The starting design was an antibody Fv modelled against a GIY-YIG nuclease family protein from Zooshikella ganghwensis, where it sat across the C-terminal helix and a neighbouring strand. All structures and binding effects described here were computed, not measured.

Target sequence: MVKAAIQLNRYTSIKQASVHLLLMKKEPPTQQNWFVYLIDSDAGLYCGITTNVNRRFSEHLSGKGAKFFRRAAPKQIVYVECCANRADASQRENQIKRLTRKQKLQLIANTQ

Starting design: VH: EVQLVESGGGLVQPGGSLRLSCAASGYTFSGYSYHWVRQAPGKGLEWVGYNNAYYGVTNYNEKFKGRFTISSDKSKNTAYLQMNSLRAEDTAVYYCSRYQFGQGFAYWGQGTLVTVSS VL: DIQMTQSPSSLSASVGDRVTITCRASQAINYLLAWYQQKPGKAPKLLIYSVSNLQTGVPSRFSGSGSGTDFTLTISSLQPEDFATYYCQESGLDSATFGQGTKVEIK

The two are predicted to dock like this:
Amino acid sequence: MVKAAIQLNRYTSIKQASVHLLLMKKEPPTQQNWFVYLIDSDAGLYCGITTNVNRRFSEHLSGKGAKFFRRAAPKQIVYVECCANRADASQRENQIKRLTRKQKLQLIANTQ
Amino acid sequence: EVQLVESGGGLVQPGGSLRLSCAASGYTFSGYSYHWVRQAPGKGLEWVGYNNAYYGVTNYNEKFKGRFTISSDKSKNTAYLQMNSLRAEDTAVYYCSRYQFGQGFAYWGQGTLVTVSS
Amino acid sequence: DIQMTQSPSSLSASVGDRVTITCRASQAINYLLAWYQQKPGKAPKLLIYSVSNLQTGVPSRFSGSGSGTDFTLTISSLQPEDFATYYCQESGLDSATFGQGTKVEIK
């Protein structure tokens, strides 16, 4: 996305990741988008969907998100894919969840 | 402001070798991939491959495997395309590009021309 | 390997016309489909990412749609500065593929 190319990347700091996600939020003009994302953590790669990546990451970080992060805190968002609607995002989420860890890393690397 | 600058293009004879560089500046984010895309005169865009040294991933368009090697130097924010056994059909403008996280290839260099001719 | 086939290969249109360019994948692809504009002597410029999302700074007359194998770039009211060649591009697991391009000429 964007001008000034605000990026979801490998911030190791909660503050830096939150600011980066907020700047990444420059939105498409007309339609609410759904996003599929991957979050890195010491417990593995987590895949989810949301309409607001910044808000959802903050929820995960604060303990109000997925149970997955009870084992290890989220480190950073490493992948984002924008889909047109919830159904498409959910289908894509299922596809990504079926990938091996190696394949998820390939997907992440190919789109960095 | 992110900038990508290709260099190392020029005239080379068939069977020769050439190494292209893509220097990135204006930022220090590690972990980015550098993609190479070429365009023969009057033709469309053709993806060559990419490297991401942080994830340890390199992949190529099958067409170029064995002749082309893509690498990068994280400390210099520079990617390289080594081309060997060059043929006339490798004549093209070679671009480097970086995927913008969550988007597409948003950052492109100006391209460097490689001419393979006797 | 996925092939991306654009249609038409070229077209001529008048200022103000609605222009539609299609891109067909040889098999169903994910949502990482983008559209680029390229003018002679210049590098490509990202217009649309993830099928339908407008890159910052791109005029709102550009839009994208599609899913599965069929994708469309639309220019709602063609302007003189839209004379260019347009490419679709998909990103796979560890690869990328461009369509062959569509040249748009202003009448």

Numbering runs sequentially along each chain, with antibody residues marked VH or VL and unmarked residues belonging to the target. VH Y50, Y55 and V57 lay against the helix around A109, while VH H35, VL G92 and VL S95 hydrogen-bonded to N110. At the strand, VH F101 covered V78 to V80, and the backbone of VL Y31 bonded to E81.

The first design combined VH S33Y with VL L32V, Y49H and L93F, and gave a large predicted loss. VH S33 had bonded to the backbone of A109, VL L32 had rested on Y79 and E81, and VL L93 on Q103 and L107. VL Y49 had no consistent contact. The new aromatic rings may have crowded the helix, but no reliable pose emerged to show this, and no single edit could be blamed.

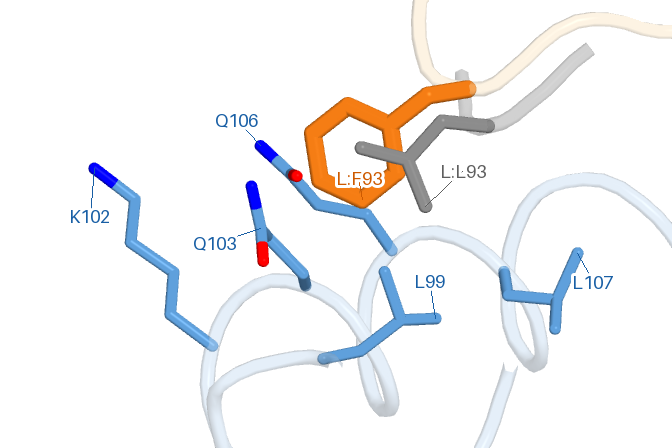
VL L93F is overlaid on the earlier pose near target Q103 and L107, with the old side chain gray, the new one orange and target residues blue. Here and below, any dashes link polar atoms that lie close in one sampled model; some don't hold up in repeat predictions, and the text doesn't count them.

VL N30V, made alone on the starting design, also brought a large predicted loss. The asparagine had lain against R92, and the valine variant could not be placed with confidence. A branched, nonpolar side chain may have been a poor neighbour for the arginine, or may have altered the shape of CDR-L1.

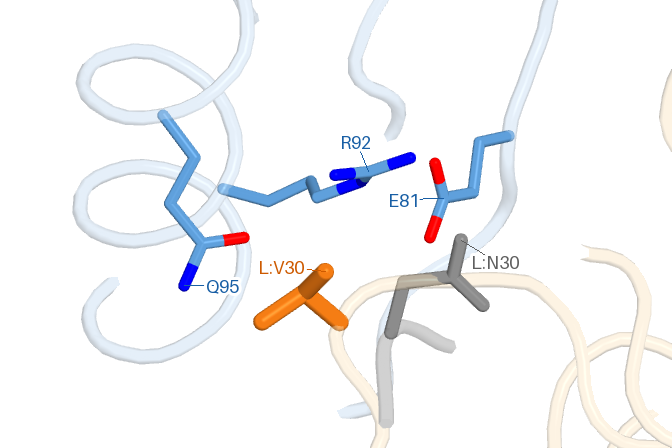
VL N30V is overlaid on the earlier pose beside target E81, R92 and Q95.

With VL L32D, the predicted loss was again large. Leucine had packed against Y79 and E81, so the edit put a negative charge next to a target glutamate. Repulsion was a plausible cause, although the new pose was too uncertain to confirm it.

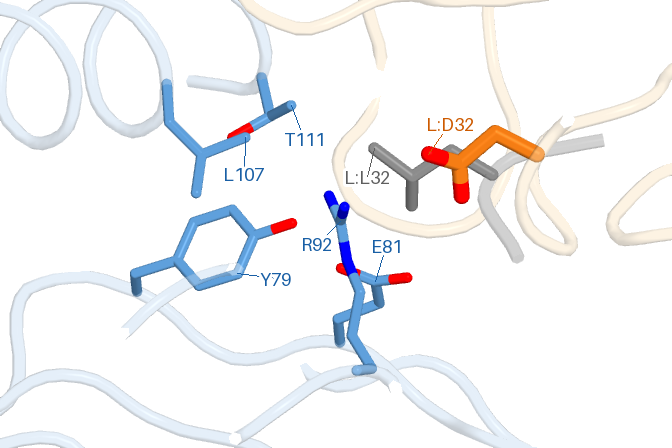
VL L32D is shown with target Y79, E81 and T111.

VL Y31N produced a predicted gain and became the best design so far. The tyrosine had stretched across E81, C83, A84 and D88 and had hydrogen-bonded to D88. Asparagine kept only the packing against E81 and the bond from its own backbone to that residue. The pose shifted, VH N52 gained a bond to the backbone of A109, and VH S33 traded its bond there for one to the backbone of Q112. The ring's wider contacts thus appeared dispensable, and removing it may have let the Fv settle better on the helix.

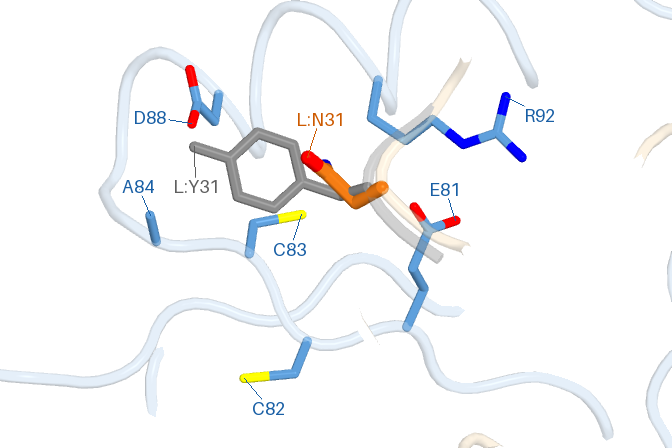
VL Y31N is shown with target E81, C83, A84 and D88.

Adding VH Y32V and Y50A with VL S91Y and S95A to that design led to a large predicted loss, with no dependable pose. VH Y50 had covered A109 and N110, a surface that alanine could hardly span. VL S95 had bonded to N110 through its backbone, while VH Y32 and VL S91 had only grazed the target's C-terminal end. Lost packing or new bulk near N110 could each have contributed.

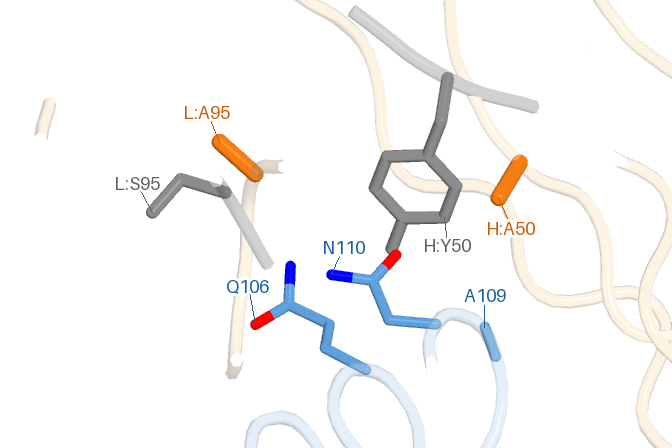
VH Y50A and VL S95A are shown with target Q106, A109 and N110.

The single edit VH F101L caused a large predicted loss. Leucine still lay on V78, Y79 and V80 and also touched A17, but it lacked the phenylalanine's contact with Q112. In the shifted pose, VH Y55 also let go of Q112, and the bond to the A109 backbone passed from VH N52 back to VH S33. In this setting, the larger ring seemed to help the Fv hold the strand and the C-terminus together.

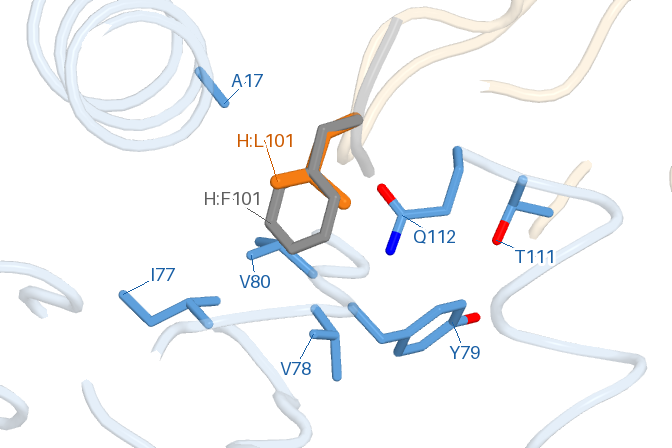
VH F101L is shown near target V78 to V80 and Q112, with the old binder overlaid on the new pose.

VH G31Y, Y32T and F101Y, together with VL N53D, gave a large predicted loss and left the pose unresolved. VH G31 and Y32 had only brushed Q112, and VL N53 had rested on C82. The hydroxyl added at VH 101 may have suited its largely nonpolar patch poorly, but its effect could not be separated from the rest.

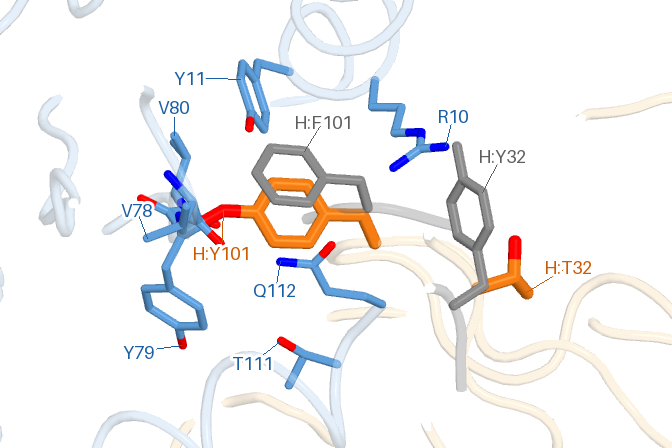
VH F101Y and Y32T are shown with target R10, Y11, V78 to V80 and Q112.

A design carrying VH T58S with VL L32N and D94T likewise showed a large predicted loss. VL L32 had contacted E81 and VL D94 had contacted Q106, whereas VH T58 had no regular partner. With no trustworthy pose for the variant, the contacts did not explain the result.

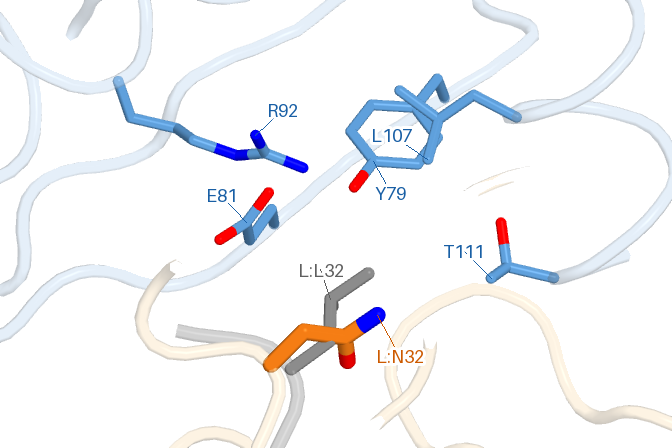
VL L32N is overlaid on the earlier pose near target Y79, E81 and T111.

When VH Y32V and F101I were joined by VL S50R, a large predicted loss followed, and the Fv had no clear placement. Of the replaced residues, only VH F101 had made extensive contact, with VH Y32 skimming Q112 and VL S50 skimming C82. Isoleucine may have covered the strand less well, or arginine may have been awkward beside C82.

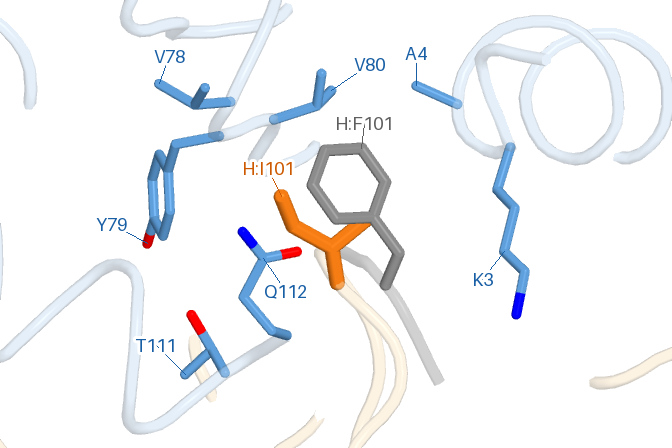
VH F101I is overlaid on the earlier pose near target V78 to V80 and Q112.

VH Y50K, N52D, Y55H and Y99T together resulted in a large predicted loss. The original residues had lined the helix, with the tyrosines covering L105 and I108 to Q112 and the asparagine bonding to the A109 backbone. No reliable pose remained. Exchanging so much aromatic surface for charged or smaller polar groups probably undermined the packing.

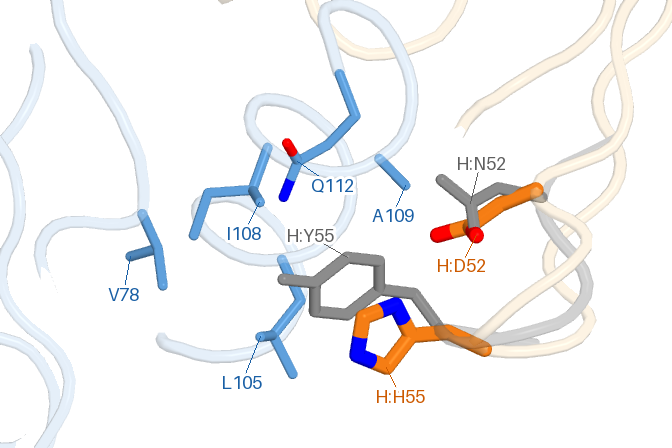
VH Y55H and N52D are overlaid on the earlier pose near target L105, I108, A109 and Q112.

On its own, VL S91R gave a large predicted loss. Serine had made only light contact with N110 and T111, and the arginine variant had no well-defined pose. The long side chain may have lacked room among the neighbours it had in this design.

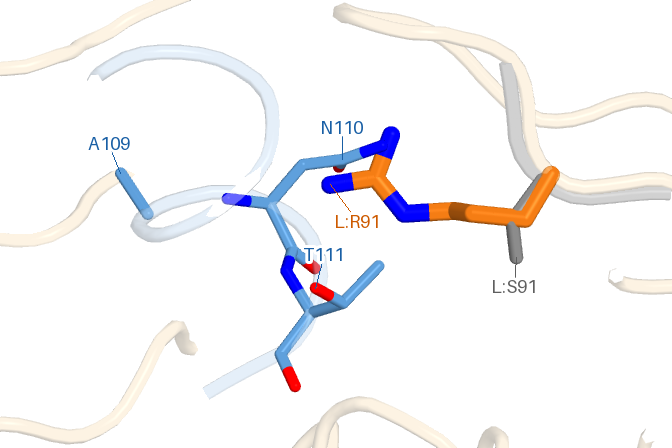
VL S91R is overlaid on the earlier pose beside target A109, N110 and T111.

The same VL S91R edit, combined with VH Y99I, VL N53R and VL D94T, yielded a predicted gain, and all four joined VL Y31N in the best design so far. The pose moved, and VL R91 bonded to the backbone of N110. VH I99 touched both T111 and Q112, where tyrosine had touched only T111. VL R53 and T94 kept their predecessors' contacts with C82 and Q106, respectively.

Elsewhere, VL N31 gained hydrogen bonds to E81 and D88, acidic partners well suited to an amide donor. VH S33 switched from the Q112 backbone back to that of A109, and VH H35 and N52 lost their bonds to the helix backbone. A smaller residue at VH 99 may have made room for the arginine, but no design isolated that effect.

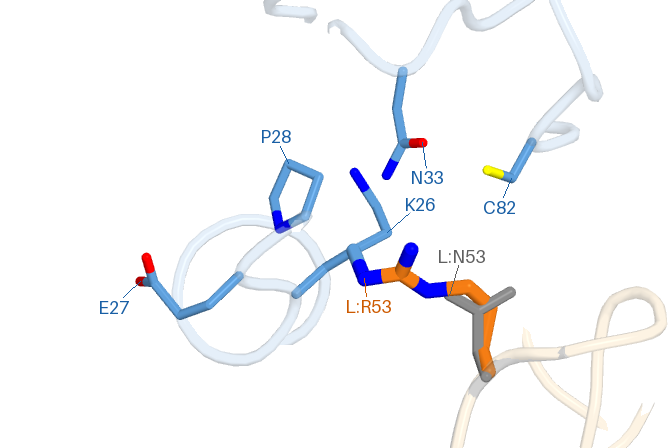
VL N53R is shown near target E27, N33 and C82, with the old binder overlaid on the new pose.

VH F101L, VL L32N and VL A96S then brought a further predicted gain, and all were carried forward. VH L101 held I77 to V80 while giving up the ring's contacts with V19 and Q112. Where VL L32 had lain against E81, asparagine hydrogen-bonded to Y79 and packed against T111. VL S96 came just within reach of N110. As the pose adjusted, VH H35 settled against N110 and VL S50 against C82, while VL R91 lost its bond to N110 and VL L93 its contact with Q106.

Both VH F101L and VL L32N had appeared in earlier predicted losses. Their value therefore seemed to depend on the surrounding residues and the pose those residues allowed.

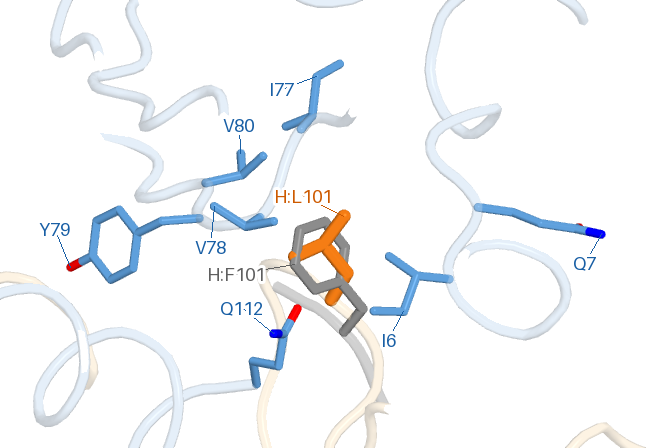
VH F101L is shown with target I77 to V80 and Q112.

Against this new best design so far, VH Y32R and I99T with VL N32Q and R91N registered a predicted loss. The edited sites themselves looked sound. VL Q32 kept the bond to Y79, VL N91 packed against T111, VH T99 added a bond to the Q112 backbone, and VH R32 grazed Q112. VH H35 also regained its bond to N110. However, VL N31 lost packing against E81 and its side-chain bonds to E81 and D88, which may have outweighed the additions at the helix.

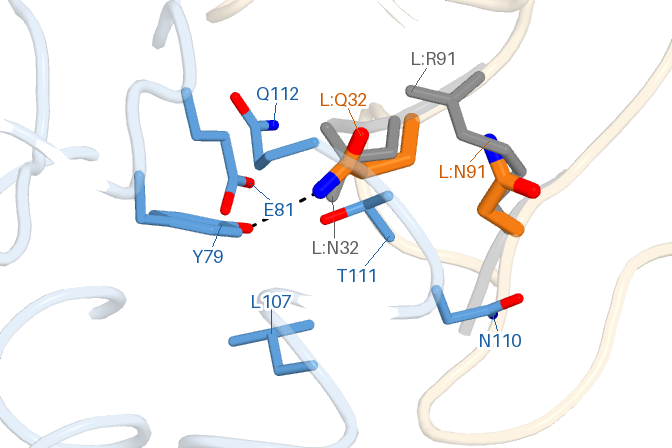
VL N32Q and R91N are shown with target Y79, E81, N110 and T111.

For VL N31T, S50D, R91Y and L93M, the predicted loss was large, and no pose could be trusted. Threonine may have been too short to reproduce the bonds from VL N31 to E81 and D88, while aspartate at VL 50 brought negative charge toward C82, next to E81. The other edits changed residues facing the helix, so the cause remained open.

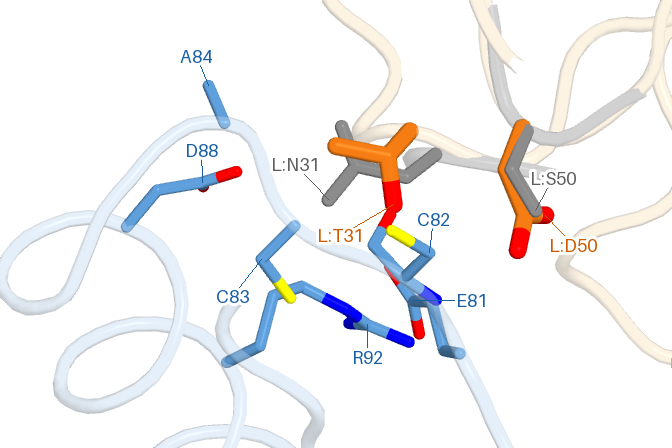
VL N31T and S50D are overlaid on the earlier pose near target E81, C82 and D88.

VL S50R alone was enough for a large predicted loss. Serine had fitted against C82, whereas arginine made only glancing contact with E81. The Fv shifted, removing the packing of VH H35 and Y50 on N110 and of VH L101 on Y79. New bonds from VL R91 to N110 and a contact between VH V57 and L105 did not compensate. The site appeared to need a compact residue more than a charge complementary to E81.

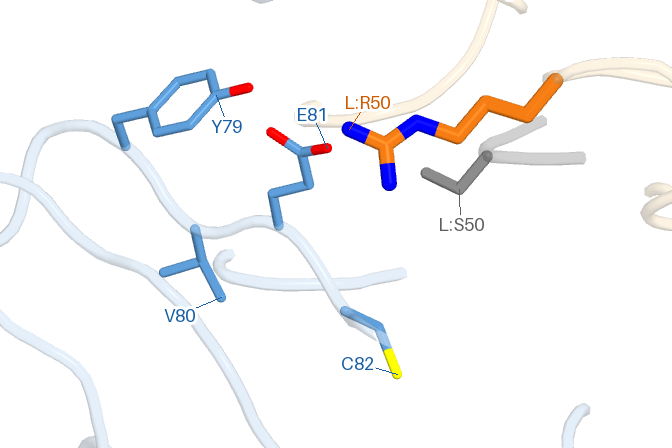
VL S50R is shown with target Y79, V80, E81 and C82.

VH L101I with VL Y49D and S95G came out as a predicted loss. Isoleucine touched only V78 and Q112, where leucine had spanned I77 to V80. VL G95 preserved the backbone bond to N110, and VL 49 still had no consistent contact. VL S50 also left C82, and VL R53 lost a bond to N33. A poorer fit along the strand was a likely explanation, perhaps because isoleucine branches closer to the backbone.

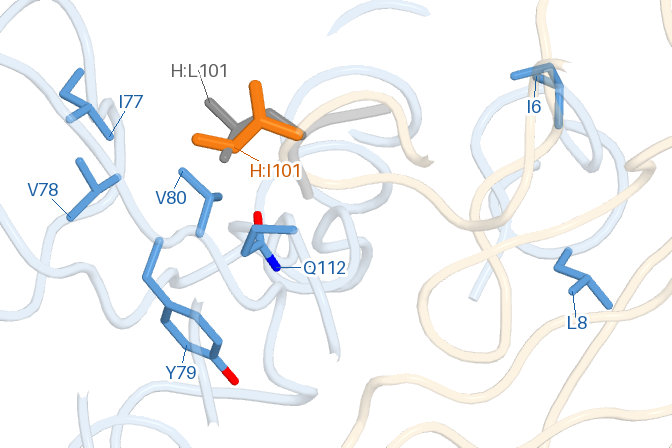
VH L101I is shown with target I77 to V80 and Q112.

Combining VH Y50R and L101R with VL G92R and L93I gave a large predicted loss and no settled pose. Arginines replaced the ring on A109 and N110, the leucine on the strand and the glycine whose backbone bonded to N110, while VL L93I reshaped the side chain on Q103 and L107. So much charge and bulk probably could not be accommodated at closely packed sites.

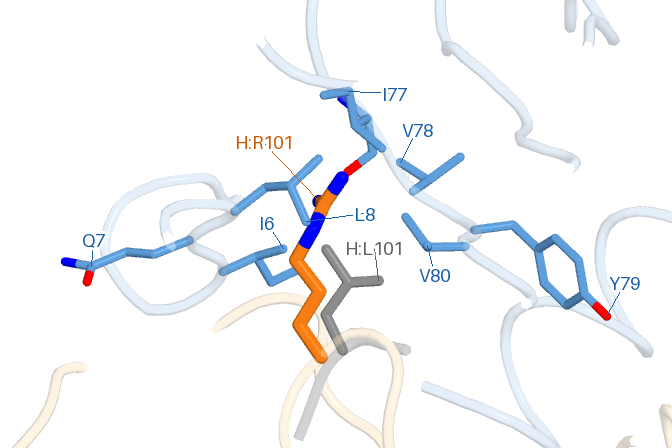
VH L101R is overlaid on the earlier pose near target I77 to V80.

The best design overall carried VH Y99I and F101L with VL Y31N, L32N, N53R, S91R, D94T and A96S. It represented a large predicted gain over the start, and its interface was modelled with confidence.

Final design: VH: EVQLVESGGGLVQPGGSLRLSCAASGYTFSGYSYHWVRQAPGKGLEWVGYNNAYYGVTNYNEKFKGRFTISSDKSKNTAYLQMNSLRAEDTAVYYCSRIQLGQGFAYWGQGTLVTVSS VL: DIQMTQSPSSLSASVGDRVTITCRASQAINNNLAWYQQKPGKAPKLLIYSVSRLQTGVPSRFSGSGSGTDFTLTISSLQPEDFATYYCQERGLTSSTFGQGTKVEIK

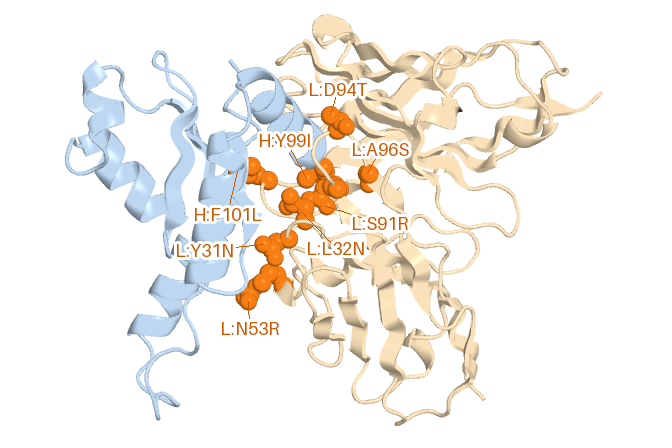
The whole final complex is shown with the target pale blue, the binder pale orange and the side chains that differ from the start as orange spheres.

Taken together, the predictions favored a binder that held both the C-terminal helix and the strand from I77 to C82. At the helix, that meant aromatic packing from VH Y50 and Y55, aliphatic contacts from VH V57, VH I99 and VL L93, and a small hydrogen-bonding residue at VH 33. N110 was held by the backbones of VL G92 and S95. Most of these positions were edited only in groups or not at all, so their individual requirements were less certain.

Along the strand, the predictions favored a hydrophobic side chain at VH 101 able to span I77 to V80, with leucine serving in the final setting. They also favored neutral amides at VL 31, facing E81 and D88, and at VL 32, facing Y79, along with a small residue at VL 50 and the retained asparagine at VL 30. They argued against aspartate at VL 32, arginine at VL 50 and stripping aromatic cover from the helix. VL S91R and VH F101L each gave a predicted loss alone yet belonged to a predicted gain in combination, so they were favored only with the residues that accompanied them.